Side-chain changes in a minibinder against an IrrE N-terminal-like domain-containing protein

The target is an IrrE N-terminal-like domain-containing protein from a Vulcanimicrobiota bacterium.

Target sequence: MNLRRAFEMAREFSVRIEHADLGTWGAHELRSEYDPSGPVIRVNQRVIESLRANEAAQFISMAVGHELYHHLEHRGDVDRVADRKARERAADAFALELLNQCHFERNEVEPRSWLTEKGF

Starting binder: MPEVLAREELETPNGTYTIEVVRDDDELYVRVSTADGDSFRAPAEEGDGSSLVPFLLRKGLDTDVILELLDIIEALIEAA

A model of the two together, with the target as the first chain:
Amino acid sequence: MNLRRAFEMAREFSVRIEHADLGTWGAHELRSEYDPSGPVIRVNQRVIESLRANEAAQFISMAVGHELYHHLEHRGDVDRVADRKARERAADAFALELLNQCHFERNEVEPRSWLTEKGF
Amino acid sequence: MPEVLAREELETPNGTYTIEVVRDDDELYVRVSTADGDSFRAPAEEGDGSSLVPFLLRKGLDTDVILELLDIIEALIEAA
């Protein structure tokens, strides 16, 4: 599990990461948001505070990876899927792929092939 | 008695952070602390202290600084 990769990618794209109180449980689980005007990703502090440290770290990495997918959509680097639920599933899949990258491998040849499969 | 095996400091815009690798009986962990006395620990077996990320975000550190701290932590664990 690679909890750093989403942060490394955010740095590569110059997307800031902040924590903020995004409110209580509303219509749905508001875990994070992407603001293209920053650009900035905000992770809900209420969710972070409800979790143990290792769970919170995993949550933050998944939330950042999810919103990075929307940053890529905004840039035009990924084709926008018309169906909203399919877009959200693709964002979650992207975040999970970042989380599953091996941090301690010195040669990262394999990660490029999955990016090609996702239309990168 | 806890034993500090390695120690480093990092100056940041938000203040100086002290990073220590600590052995306490059979437990090996990394402790990150601030000058005002706040601190948090992560198991050394993580390799880079990534469970510290929520603590570091709460301190308002930029992503570059957080990643630099994690790099230092990884190096200190390898050296210890």

All structures and outcomes here are computed predictions, with no experimental confirmation.

The first variant changes G to A at position 49, in the binder's first helix, where the glycine makes no steady contact with the target. Per the model, this probably impairs recognition severely compared with the starting design, which remains the reference. The alanine makes no steady contact either, so the contacts don't explain the loss. The binder may need glycine's small size or backbone freedom here.

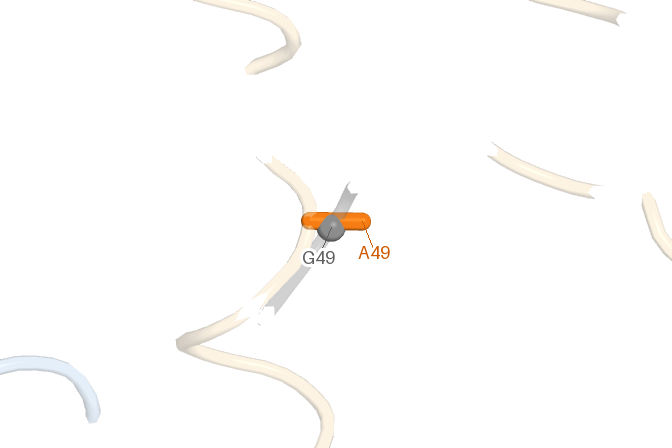
G to A at position 49, with the old side chain gray and the new one orange; target residues, otherwise blue, are too distant to be drawn. Throughout, dashed lines are the polar contacts of just the one model drawn; a bond that most other predictions lack is treated as absent in the text.

Next come P to R at position 54 and L to A at position 57. The proline rests on target A56, A57 and I60, while the leucine touches target I60 and forms a backbone hydrogen bond with H19. With these changes, the binder is predicted to grip far worse. No reliable pose emerges, plausibly because a charge arrives at a nonpolar patch just as hydrophobic bulk leaves it.

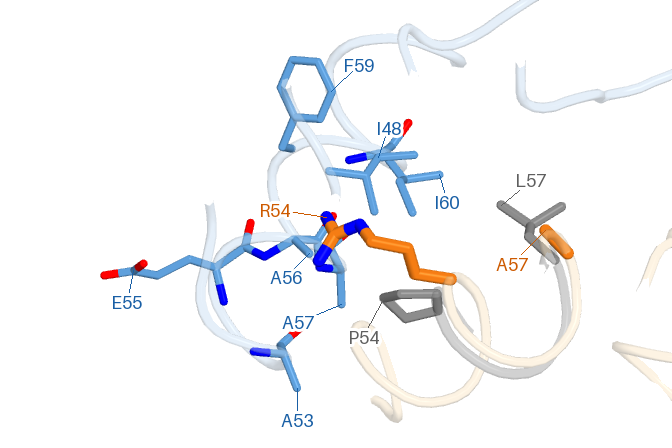
P to R at position 54 and L to A at position 57, laid onto the reference pose near target A56, A57 and I60.

Another variant pairs P to M at position 54 with D to Y at position 64. The proline covers that same patch, and the aspartate, in the second helix, lies against target R11. Modelled binding suffers badly, and the binder cannot be placed with confidence. Methionine may fit less well than the compact proline ring, but the tyrosine could equally be responsible.

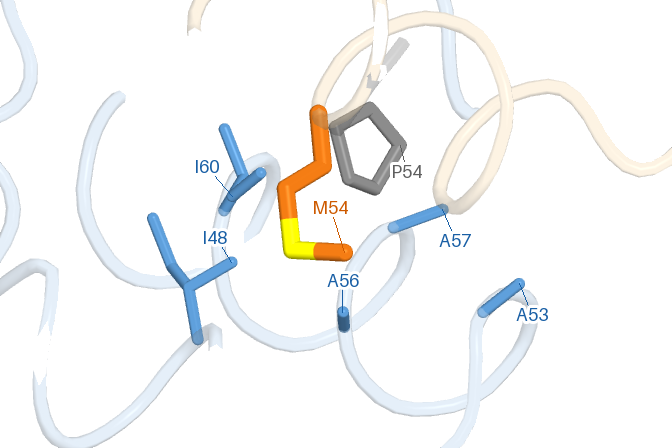
P to M at position 54, laid onto the reference pose near target A56, A57 and I60.

The fourth variant makes V to I at position 22, D to R at position 36 and R to K at position 58. The first two sites, in a strand and a loop, have no steady target contact, and the old arginine only grazes target H19 and Q45. This variant shows improved predicted binding and becomes the reference. Binder I22 and R36 still make no steady contact, and K58 just brushes target H19 and E49, so the contacts offer no clear explanation.

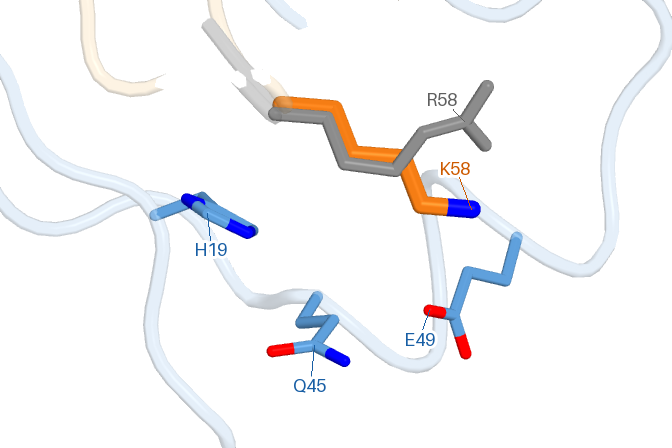
R to K at position 58, with target H19, Q45 and E49.

Next is S to D at position 50, where the serine sits against target L3. Per the model, this probably impairs recognition greatly, and the serine stays. The aspartate still touches L3 but gains no salt bridge. One possible reason for the loss is the cost of an unpaired charge beside a hydrophobic side chain.

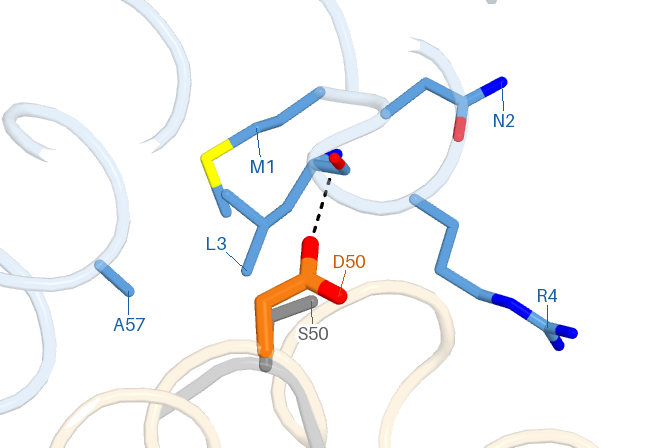
S to D at position 50, with target L3, R4 and A57.

The sixth variant combines L to M at position 57, T to L at position 63 and L to D at position 70. Binder L57 contacts target H19 and I60, T63 contacts target F7, and L70 contacts target R4. With these changes, the expected grip is much worse, and no dependable pose is found. Replacing both leucines may weaken the packing of both helices, though the three effects cannot be separated.

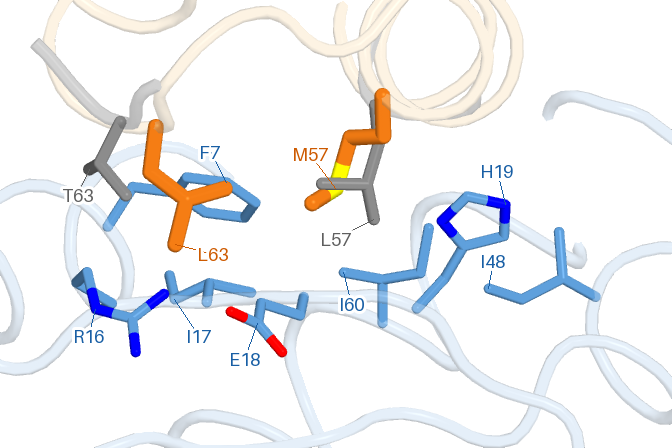
L to M at position 57 and T to L at position 63, laid onto the reference pose near target F7, H19 and I60.

Then comes V to I at position 53, where the valine leans on target F7. Predicted binding improves, and this becomes the reference. The isoleucine keeps F7 and also reaches target I60. Since this is the only change, it earns the credit, and its extra carbon probably fills space between those two hydrophobic residues while preserving valine's branched shape.

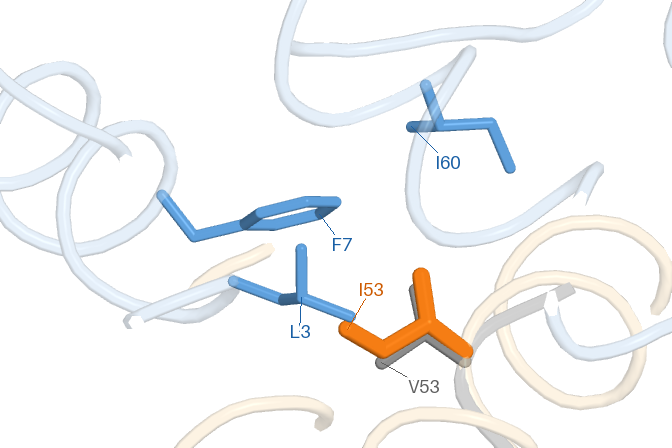
V to I at position 53, with target L3, F7 and I60.

The eighth variant has S to F at position 50, L to D at position 70 and E to W at position 74. The serine touches target L3, the leucine lies along target R4, and the glutamate has a salt bridge to R4 and a hydrogen bond to target H103. It shows sharply reduced binding in the prediction and is dropped. The phenylalanine keeps L3 and the aspartate pairs with R4, but the tryptophan trades both polar links for contact with target R106. The pose shifts: binder F55 replaces F40 against target A53, binder I53 loses target I60, and binder L57 loses target I17. The bulky rings may be pushing the binder out of place.

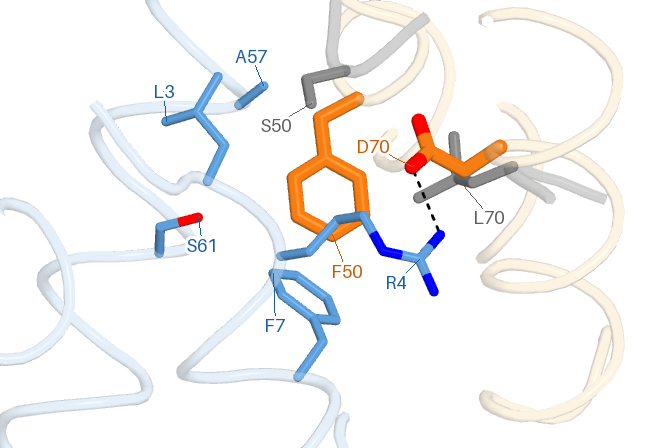
S to F at position 50 and L to D at position 70, with target L3, R4 and F7.

Next are L to A at position 56, T to V at position 63 and E to D at position 74. The leucine has no steady target contact, the threonine touches target F7, and the glutamate links target R4 and H103. Per the model, these probably leave recognition about the same, so the reference holds. The valine adds target R11 and I17, and binder I66 meets F7, while the aspartate keeps R4 but loses H103. The alanine makes no steady contact. Gains and losses may be cancelling.

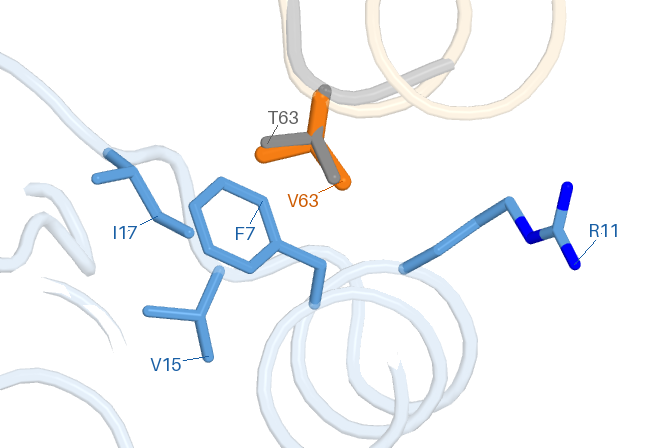
T to V at position 63, with target F7, R11, V15 and I17.

The tenth variant pairs L to M at position 57 with D to W at position 64. The leucine nestles among target I17, H19 and I60, and the aspartate touches target R11. With this pair, the binder is predicted to grip far worse, with no trustworthy pose. Both variants carrying methionine at 57 fare badly, which hints that leucine's shape matters, although neither isolates it.

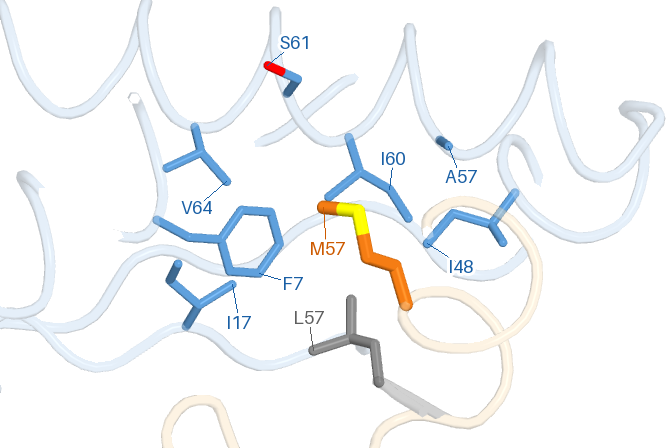
L to M at position 57, laid onto the reference pose near target I17, I48 and I60.

Another makes I to E at position 53, L to A at position 57 and K to R at position 58. The isoleucine and leucine together cover target F7, I17, H19 and I60, while the lysine skims target H19 and E49. Computed binding suffers heavily, and the binder's placement becomes uncertain. The likely cause is putting a carboxylate against hydrophobic residues while shrinking the leucine beside it.

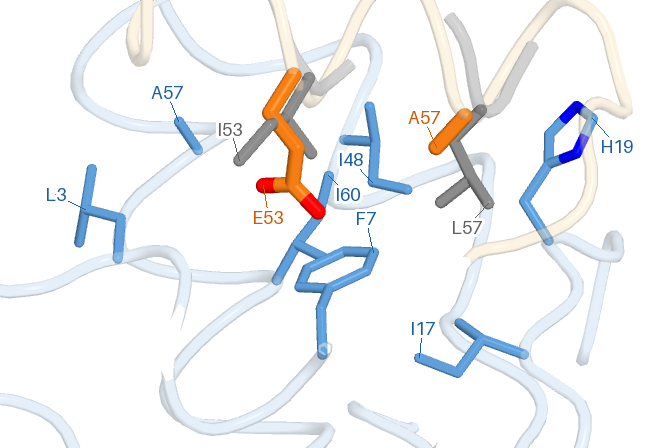
L to A at position 57 and I to E at position 53, laid onto the reference pose near target F7, I17 and I60.

The twelfth variant has D to L at position 48, I to F at position 53 and L to Q at position 57. The aspartate only just reaches target R4, and the other two sit on the surface around target F7, I17 and I60. It shows greatly reduced predicted binding and yields no convincing pose. Phenylalanine may be too large for this surface, or glutamine too polar.

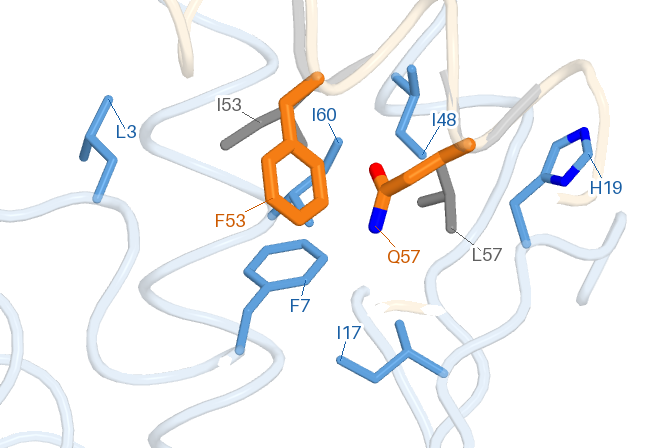
L to Q at position 57 and I to F at position 53, laid onto the reference pose near target F7, I17 and I60.

Next come P to L at position 54 and L to H at position 57, replacing two residues that share target I60. Per the model, this probably impairs recognition severely, and the reference is again unchanged. There is no reliable pose to read contacts from, but a larger residue over target A56 and A57 and a polar ring beside I60 could each spoil the fit.

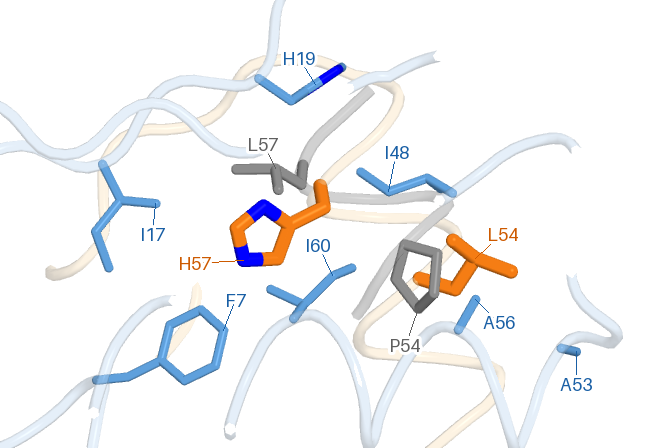
P to L at position 54 and L to H at position 57, with target I17, H19, A56 and I60.

The fourteenth variant pairs K to L at position 58 with T to V at position 63. The lysine has only glancing contact with target H19 and E49, and the threonine touches target F7. With these changes, the binder is expected to grip better, and it becomes the reference. The new leucine settles against target H19 and I48, and the valine against target F7, R11 and I17. Binder I53 gains target L3 and binder I66 gains F7, while binder L57 gives up H19. Broader nonpolar packing is the likely benefit. The valine made the same contacts earlier without a net gain, which points toward the leucine without proving it.

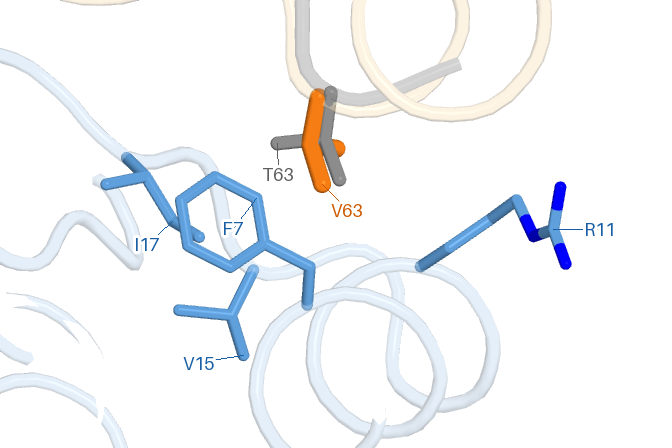
T to V at position 63, with target F7, R11, V15 and I17.

Then come S to D at position 50, S to L at position 51 and E to D at position 74. Binder S50 touches target L3, and S51 grazes target A53, N54 and A57. The glutamate links target R4 and H103 but sits near the like charge of target E105. Modelled binding improves, making this the reference. Binder D50 keeps L3 and now forms a salt bridge with R4, and L51 rests on target N54. Binder D74 holds R4 without the H103 bond or the close approach to E105, and binder I53 and L67 also gain R4. Aspartate at 50 was very costly alone in an earlier reference, so it may be tolerated here because its charge finds a partner.

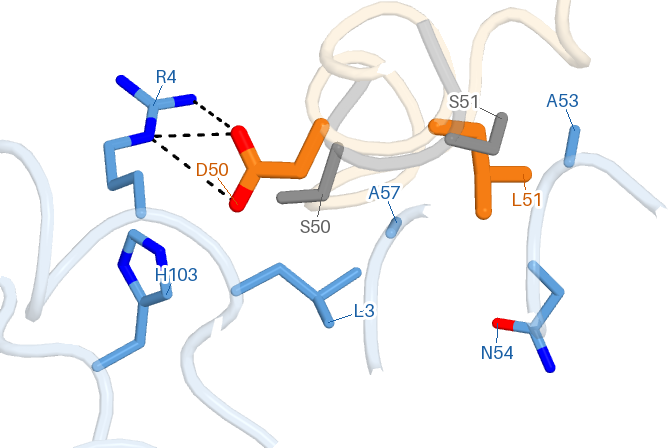
S to D at position 50 and S to L at position 51, with target L3, R4 and N54.

The sixteenth variant changes L to Q at position 70, where the leucine lies along target R4. It shows reduced predicted binding, so the leucine stays. The glutamine still touches R4 and adds a hydrogen bond to it, but binder I53 loses target L3 and I60. The new bond apparently does not repay the lost hydrophobic packing.

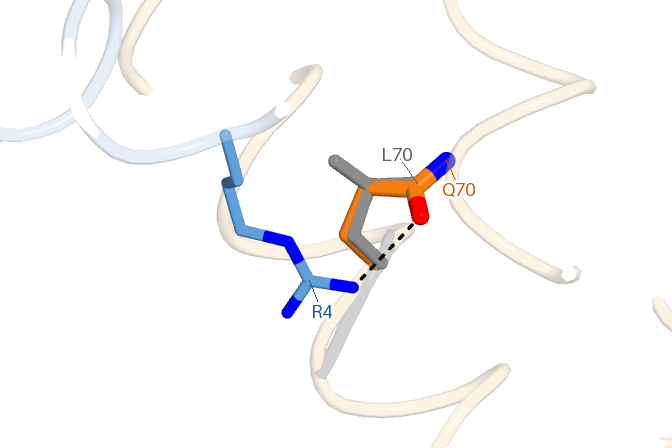
L to Q at position 70, with target R4.

The best design overall is the fifteenth variant, predicted to bind far better than the start and with a confidently modelled interface. It carries I22, R36, D50, L51, I53, L58, V63 and D74.

Final binder: MPEVLAREELETPNGTYTIEVIRDDDELYVRVSTARGDSFRAPAEEGDGDLLIPFLLLKGLDVDVILELLDIIDALIEAA

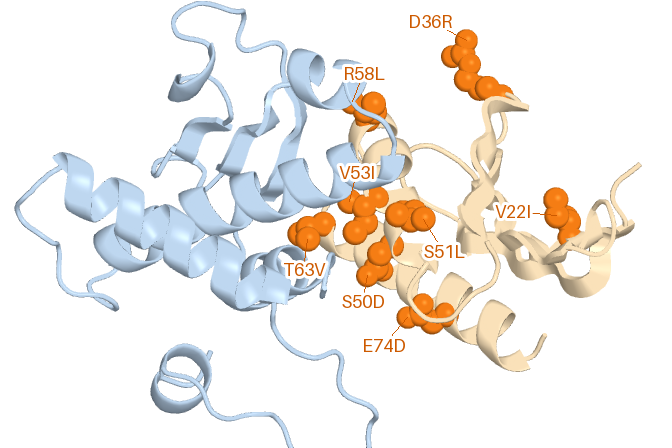
The whole final complex, with the target pale blue, the binder pale orange and side chains that differ from the start as orange spheres.

The predictions favor closely fitted aliphatic side chains across the target's hydrophobic surface. On the binder's first helix, that means isoleucine at 53 for target L3, F7 and I60, proline at 54 for target A56, A57 and I60, leucine at 57 for target I17 and I60, and leucine at 58 for target H19 and I48. On the second helix, binder V63, I66 and L67 gather around target F7, with binder D64 beside target R11. At target R4 they favor acidic residues at binder positions 50, 71 and 74 to pair with the charge, and leucines at 67 and 70 to pack along the side chain.

They disfavor alanine in place of binder G49, glutamine at 70, and an aspartate at 50 that lacks its salt bridge. Large aromatics at 50, 53, 64 and 74, a charge at 53, and replacements of binder P54 or L57 are also best avoided, with the caveat that each was tried only alongside other changes.